Substitutions in a minibinder against a DUF1659 protein

The target is a DUF1659 domain-containing protein from Dialister sp. CAG:486.

Target sequence: MAIQNKLVDMKLQIRVEDTSTGETKVKNLNFTRIKCAATNDELYAAANAIAALQSRPLSGIRTVATGDLADAG

Starting binder sequence: QVYPDFDKSEPSFETLKNKIREFAKLNEGSKSAKLKVINLIKLLFKVFPSSDSKKERIKEGEEFLNKMKKENKDFTEKDFEEMEKVLESQ

Predicted structure:
């Protein structure tokens, strides 16, 4: 209760299947400077919307959050 | 099929905005493409801050929407009002 996790950075990672080499490989599209207050629903929807702008099938959506642990005072 | 593919590195927020404009222009006349663009722009306003200042974020968002308005004939005034409402609520 006294110790809080304050988010200070958020990245959205959109994973797509790339078959350009003849094999299926996962490529990551990394978007930084994501609003820390963005909800999981908003991030999931945004990732799907961005993936729809490109031809490679979506294989995963990942968030990377960095938080500072601090006393609530 | 339109392929506004991104760099393999970390795409910038400006790069994404440019790809949206390109996608919208290449797909002028498509109702489904228009709806995808509107949805994506609304989500970008909710998710991607381009500036820590709310005043600057609104200014940048309005500039982006003005470019869309100049470049595309598919969007109605109602479409832009919808996107501006989201922008101002952030």
């Amino acid at each position: 209760m006294a110790i809080q996790n304050k988010l200070v950075d958020m990245k959205l990672q959109i994973r797509v299947e790339d078959t350009s080499t003849g094999e299926t490989k996962v490529k990551n599209l990394n978007f930084t400077r994501i609003k820390c207050a963005a909800t999981n629903d908003e991030l999931y929807a945004a990732a799907n919307a961005i993936a729809a702008l490109q031809s490679r099938p979506l294989s995963g959506i990942r968030t990377v959050a960095t938080g500072d642990l601090a006393d609530a005072g | 099929q339109v392929y506004p593919d991104f760099d393999k590195s970390e795409p910038s927020f400006e790069t994404l905005k440019n790809k949206i404009r390109e996608f919208a222009k290449l797909n002028e006349g498509s109702k489904s493409a228009k709806l995808k663009v509107i949805n994506l722009i609304k989500l970008l306003f909710k998710v991607f801050p381009s500036s820590d200042s709310k005043k600057e974020r609104i200014k940048e968002g309005e500039e982006f929407l003005n470019k869309m308005k100049k470049e595309n004939k598919d969007f109605t005034e109602k479409d832009f009002e919808e996107m501006e409402k989201v922008l101002e609520s952030q």

Every structure here is a prediction, and the binding outcomes are computed from those structures, not measured.

Round 1. The binder substitutions Glu10Asp and Ser51Ile leave predicted binding essentially unchanged. Both lie in loops at the edge of the interface. Glu10 grazes target Asn30 and Thr32, and the shorter Asp reaches only Asn30. Ser51 brushes target Arg33, while Ile finds no lasting partner. Such marginal contacts probably contribute little, and the starting sequence remains the working design.

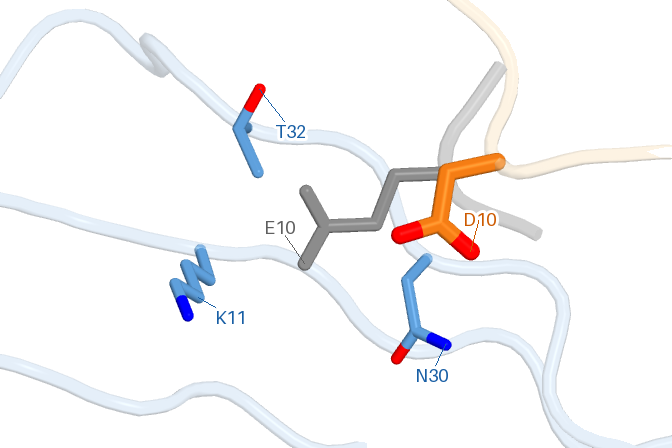
Glu10Asp near target Lys11, Asn30 and Thr32, with the old side chain gray, the new one orange and target residues blue. Only one of the repeated predictions is pictured each time, with dashes for its possible hydrogen bonds; the text goes by what most predictions agree on, which may be fewer bonds.

Round 2. Together, Phe6Tyr and Leu16Ile are predicted to weaken binding. The binder's loop residue Phe6 rests on target Leu29 and Phe31, but Tyr loses both as the binder shifts. In helix 1, Ile16 keeps the contacts of Leu with target Phe31 and Ile50. The added hydroxyl at position 6 may suit this hydrophobic patch poorly. Neither substitution is kept.

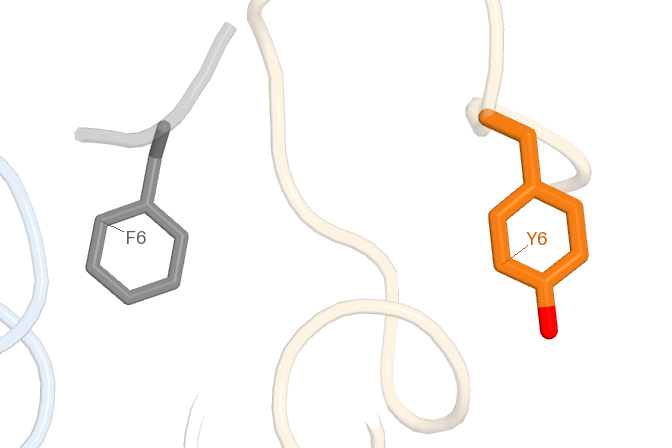
Phe6Tyr, with the old binder laid onto the new pose and no target residue close enough to draw.

Round 3. With Ile20Met and Leu40Tyr, the binder ranks about level with the working design. The flexible Met20 in helix 1 settles against target Leu53, which Ile only skims. In helix 2, Leu40 covers target Ala49, Ile50 and Leu53, whereas Tyr meets Ala49 and Ala52. Binder Asp5 also gains hydrogen bonds to target Ser55. Gains and losses may cancel, and the working design stands.

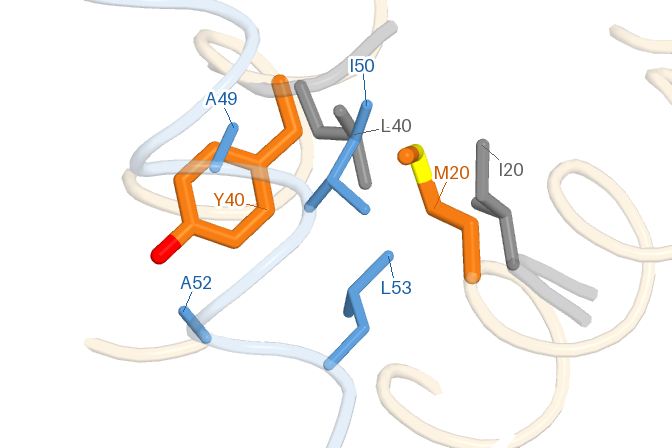
Leu40Tyr and Ile20Met beside target Ala49, Ile50, Ala52 and Leu53.

Round 4. Combining Lys8Ile with Leu43Met is predicted to destabilize the complex. Binder Lys8, in a loop, has no regular partner, and Ile only brushes target Leu29. Met43 in helix 2 lies on target Ala45 and Ala46, just as Leu does. Binder Leu16 loses target Phe31, which may matter, but the substituted residues' own contacts do not explain the decline. The pair is dropped.

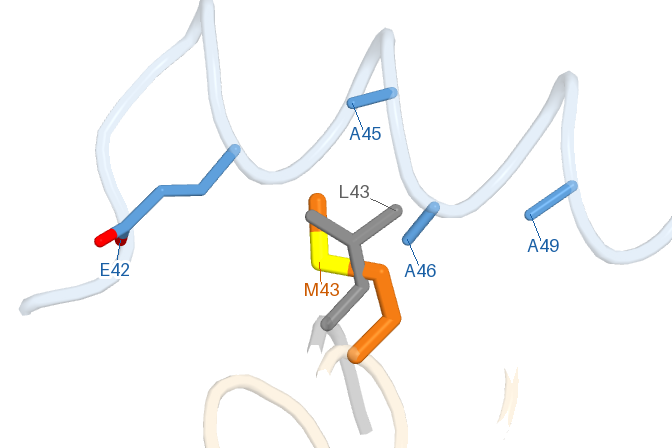
Leu43Met opposite target Glu42, Ala45, Ala46 and Ala49.

Round 5. A variant carrying Phe6Tyr and Leu43Phe ranks lower. Phe43 preserves the contacts with target Ala45 and Ala46, but the binder moves, and both Tyr6 and binder Pro11 lose target Phe31. Tyr6 holds on to target Leu29. As in round 2, tyrosine here accompanies a shifted pose, suggesting that the loop prefers a wholly nonpolar ring. The working design is unchanged.

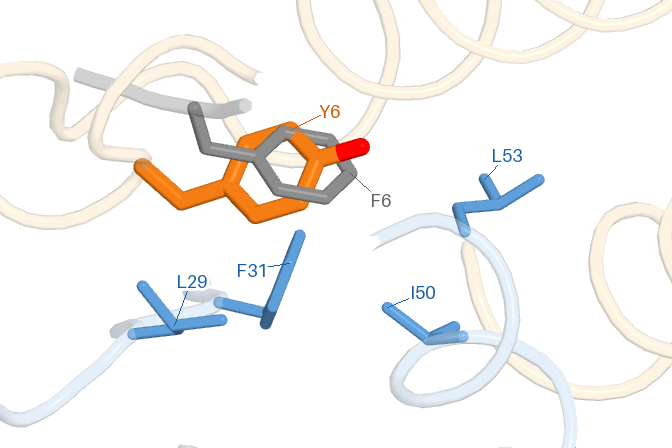
Phe6Tyr with target Leu29, Phe31, Ile50 and Leu53.

Round 6. Leu43Ser and Lys55Ser make no appreciable difference to predicted binding. The small Ser43 keeps target Ala46 and gives up Ala45, while binder position 55, in helix 3, makes no sustained contact with either side chain. Hydrophobic bulk at position 43 therefore seems dispensable, perhaps because alanines offer little surface to bury. Neither substitution is adopted.

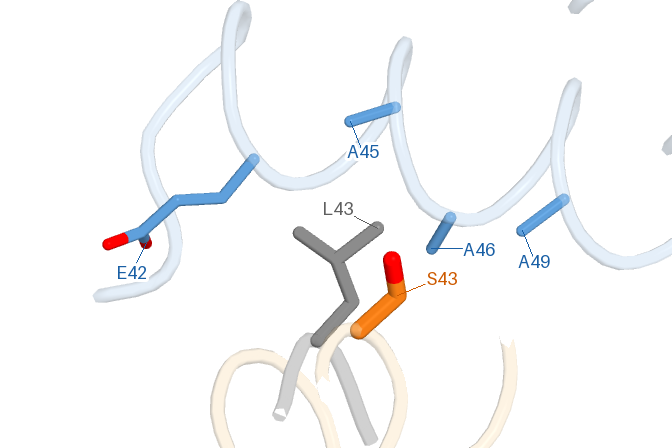
Leu43Ser facing target Glu42, Ala45, Ala46 and Ala49.

Round 7. The pair Asp5Gln and Phe48Met is predicted to strengthen binding. Neither Asp nor Gln at loop position 5 engages the target steadily. In the loop after helix 2, Met48 retains the contacts of Phe with target Phe31 and Ile34 but releases Ile50. Binder Phe6, Ile20 and Val47 now reach target Gln54, Leu53 and Ala38, respectively. A flexible side chain may let the binder settle better, although removing the charge at position 5 could also help. This variant becomes the working design.

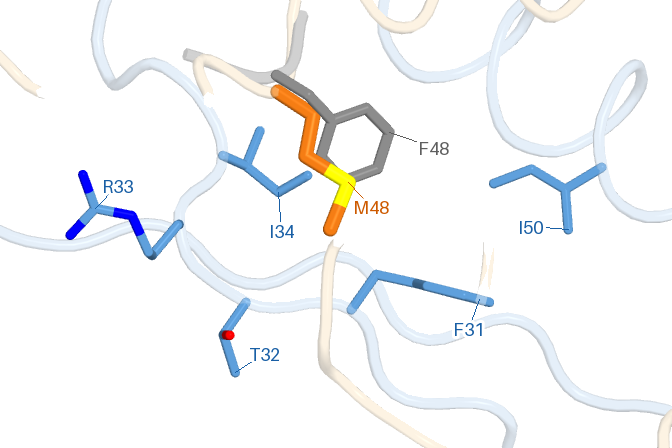
Phe48Met among target Phe31, Thr32, Arg33, Ile34 and Ile50.

Round 8. Introducing Tyr3Phe and Met48Leu is predicted to weaken binding. In the working design, the loop residue Tyr3 spans target Leu53, Gln54 and Ser55; Phe meets only Leu53. Leu48 forms a backbone hydrogen bond with target Lys35 but lacks the packing of Met against Phe31 and Ile34. Either loss of surface could be responsible, and both substitutions are discarded.

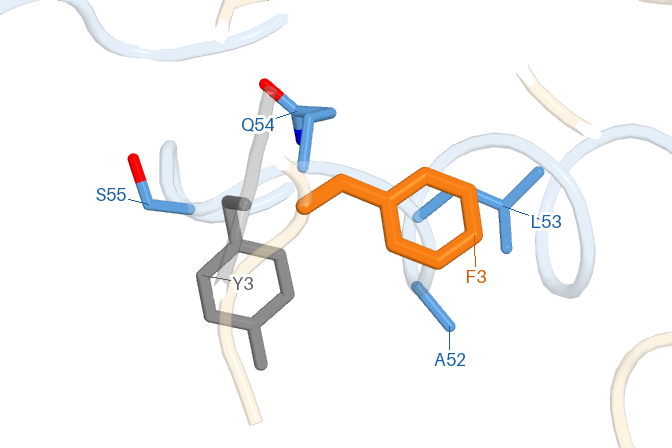
Tyr3Phe beside target Ala52, Leu53, Gln54 and Ser55.

Round 9. The binder ranks lower with Tyr3Asn and Lys8Phe. The small, polar Asn3 gives up all of the tyrosine's contacts with target Leu53, Gln54 and Ser55. Phe8 adds only a glancing touch on target Leu29, where Lys has none. A broad ring at position 3 seems useful for covering the end of the target helix, and the working design keeps Tyr3 and Lys8.

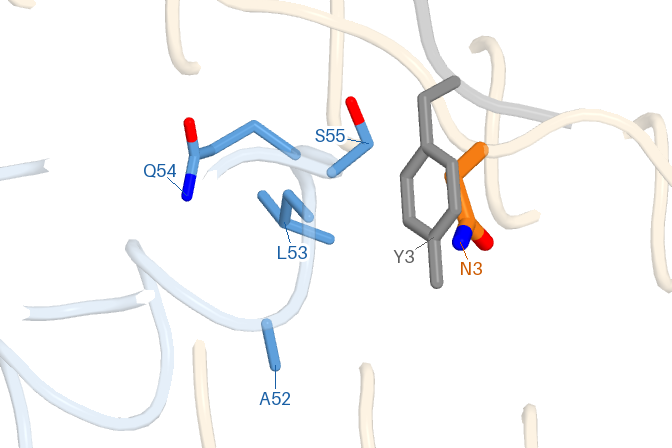
Tyr3Asn beside target Ala52, Leu53, Gln54 and Ser55.

Round 10. Pro11Met and Leu43Glu are predicted to stabilize the complex. Binder Pro11 rests only on target Phe31. Met lies across Leu29, Asn30 and Phe31 of that strand and forms backbone hydrogen bonds with Asn30 and Thr32, while binder Ser9 also bonds to Asn30. Unlike proline, methionine has a backbone NH to donate, which may help the loop pair with the strand. Glu43 adds target Ala49 to the contacts with Ala45 and Ala46. Both substitutions enter the working design.

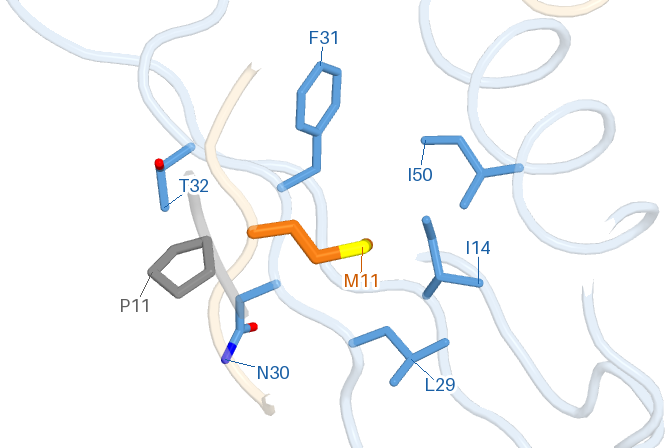
Pro11Met with target Ile14, Leu29, Asn30, Phe31, Thr32 and Ile50.

Round 11. With Met11Pro and Ser50Glu, the variant ranks far lower. Proline retains only a faint contact with target Asn30, and the hydrogen bonds from binder positions 9 and 11 to the strand disappear. Glu50, in a loop where Ser has no steady partner, forms a salt bridge with target Lys35. That ion pair apparently cannot make up for the lost strand pairing. The variant is set aside.

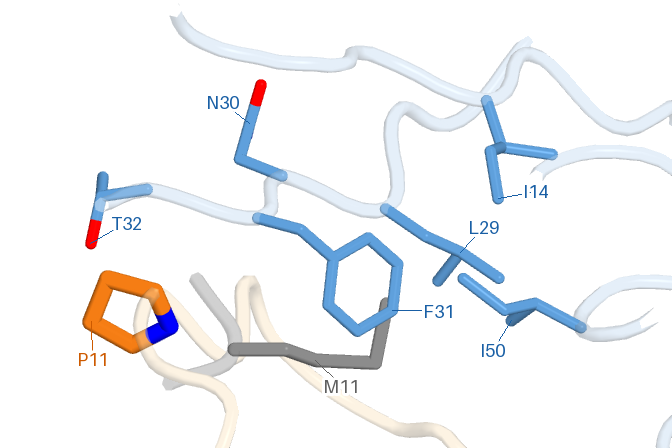
Met11Pro with target Ile14, Leu29, Asn30, Phe31, Thr32 and Ile50.

Round 12. Glu10Tyr and Lys46Glu are predicted to weaken binding sharply. In the working design, Glu10 forms a salt bridge with target Lys11 and lies against Asn30 and Thr32. Lys46, in helix 2, rests on target Glu42 and hydrogen-bonds to Lys35 through a backbone group. The variant cannot be placed reliably, so its contacts are unknown. Removing one charge pair and putting an acid beside Glu42 could both hurt. Neither substitution is retained.

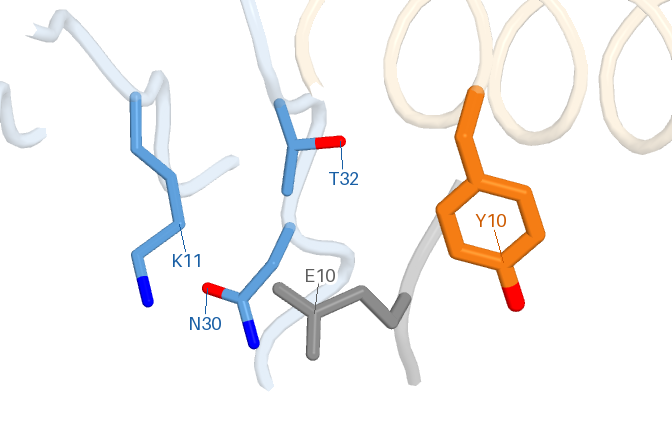
Glu10Tyr near target Lys11, Asn30 and Thr32, with the variant laid onto the earlier design's pose.

Round 13. Pairing Tyr3Phe with Glu10Ala is predicted to destabilize the complex greatly. Phe3 here keeps all three of the tyrosine's target partners. Ala10 loses the salt bridge to target Lys11 and scarcely reaches Asn30, and hydrogen bonds from binder Ser9 to target Asn30 and binder Phe6 to target Arg56 vanish. Glu10 seems to secure the loop, a role it lacked in round 1, before the salt bridge formed. The working design stands.

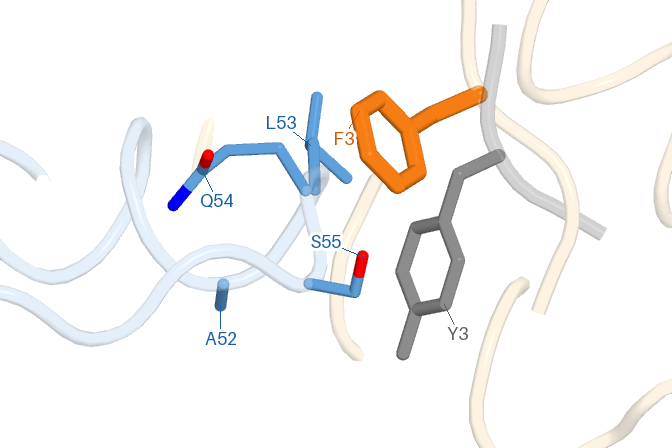
Tyr3Phe next to target Ala52, Leu53, Gln54 and Ser55.

Round 14. Leu16Val and Glu43Asp leave the ranking about where it is. Val16, though smaller, still meets target Phe31 and Ile50. Asp43 reaches only target Ala45, losing Ala46 and Ala49. Position 16 appears to accept a shorter hydrophobic side chain, and the extra reach of Glu43 seems to count for little. The pair is not carried forward.

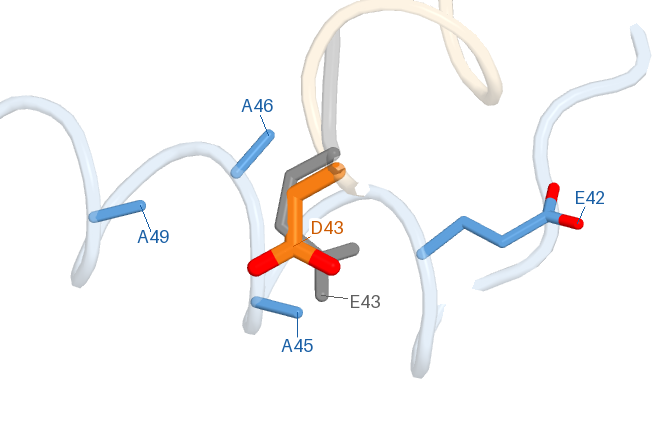
Glu43Asp opposite target Glu42, Ala45, Ala46 and Ala49.

Round 15. Restoring two starting residues through Met11Pro and Met48Phe is predicted to weaken binding. Pro11 keeps backbone bonding to target Thr32 but loses the bond to Asn30 and the packing along the strand. Phe48 regains target Phe31 and Ile34, whereas Met48 now only grazes Lys35. Since position 48 gains contacts, position 11 is the likelier cause. Both methionines stay.

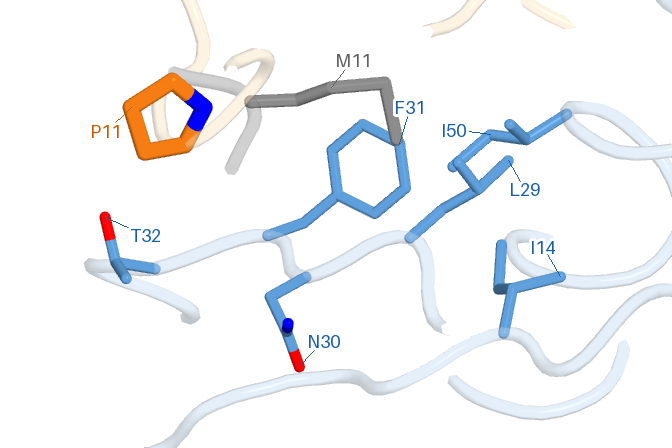
Met11Pro near target Ile14, Leu29, Asn30, Phe31, Thr32 and Ile50.

Round 16. Predicted binding holds roughly steady with Pro4Leu and Glu43Trp. The loop residue Pro4 only skims target Leu53, while Leu packs against it and adds a backbone hydrogen bond. Trp43 keeps target Ala45 and Ala46 and trades Ala49 for Glu42. Room for so large a ring suggests that position 43 is partly exposed. The new contacts bring no evident advantage, and the working design is unchanged.

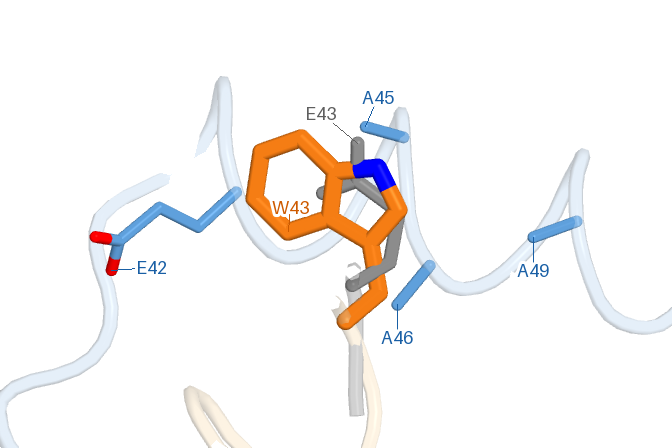
Glu43Trp facing target Glu42, Ala45, Ala46 and Ala49.

Round 17. A binder with Met11Gln and Val47Phe ranks much lower. Gln11 keeps target Asn30 and Phe31 but loses Leu29 and the hydrogen bonds to Thr32. Val47, at the end of helix 2, nestles among target Ile34, Ala38, Glu42 and Ala46. Phe preserves its backbone bond with target Lys35 but exchanges Ala38 and Glu42 for the target's Leu43. Polarity at position 11 and bulk at position 47 may both be costly, and neither substitution is kept.

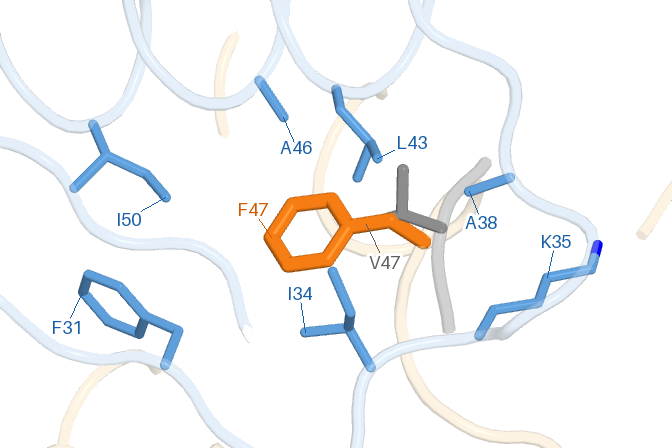
Val47Phe among target Phe31, Ile34, Lys35, Ala38, Leu43, Ala46 and Ile50.

Round 18. Asn39Met and Val47His are predicted to destabilize the complex severely. Met39 in helix 2 loses the slight contact of Asn with target Ala49. His47 keeps none of the valine's contacts, the binder shifts, and distant hydrogen bonds to target Asn30 and Arg56 break. A polar ring probably fits badly in a niche suited to a compact hydrophobic group. The variant is rejected.

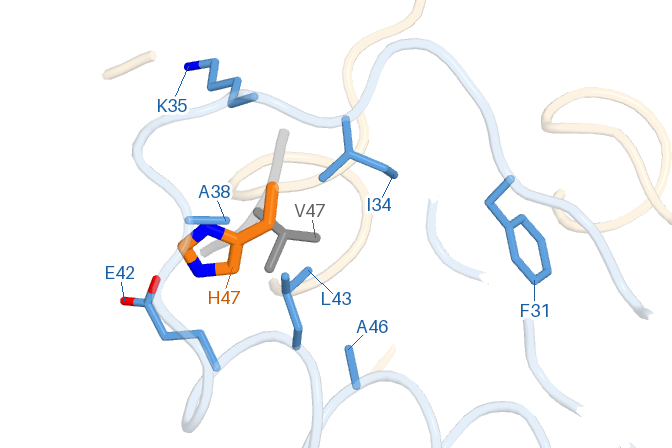
Val47His among target Phe31, Ile34, Lys35, Ala38, Glu42, Leu43 and Ala46.

The best design overall comes from round 10 and carries Asp5Gln, Pro11Met, Leu43Glu and Phe48Met. It ranks far higher than the starting binder, and its interface is predicted with confidence.

Final binder sequence: QVYPQFDKSEMSFETLKNKIREFAKLNEGSKSAKLKVINLIKELFKVMPSSDSKKERIKEGEEFLNKMKKENKDFTEKDFEEMEKVLESQ

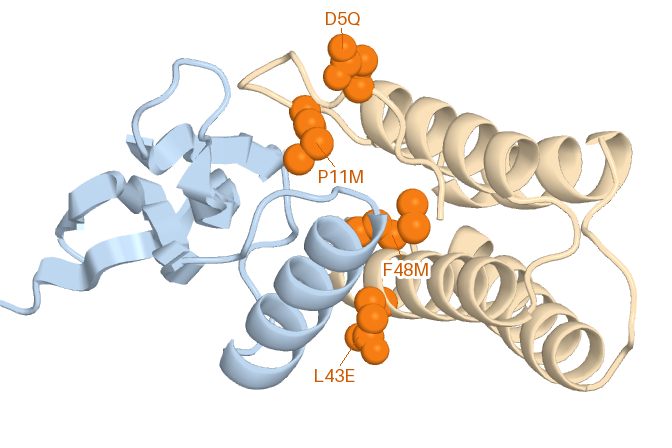
The final complex, with the target pale blue, the binder pale orange and side chains that differ from the start as orange spheres.

Because substitutions come in pairs, the preferences of single positions are inferences. The predictions favor a binder loop that pairs with the target strand from Leu29 to Thr32, using backbone hydrogen bonds from positions 9 and 11. Position 11 does best with a flexible hydrophobic methionine, and Glu10 supplies an acid for target Lys11. At position 47, they favor a compact valine between target Ile34 and Ala46, with its backbone bonded to Lys35.

Between these anchors, nonpolar binder residues Phe6, Leu16, Phe23 and Leu40 cover target Leu29, Phe31, Ile50 and Leu53, and the aromatic Tyr3 covers Leu53 to Ser55. Lys46 beside target Glu42 is worth keeping, while position 43 accepts small, large and acidic side chains. The predictions argue against proline or glutamine at position 11, losing the acid at position 10, rings at position 47, tyrosine at position 6 and a small polar residue at position 3.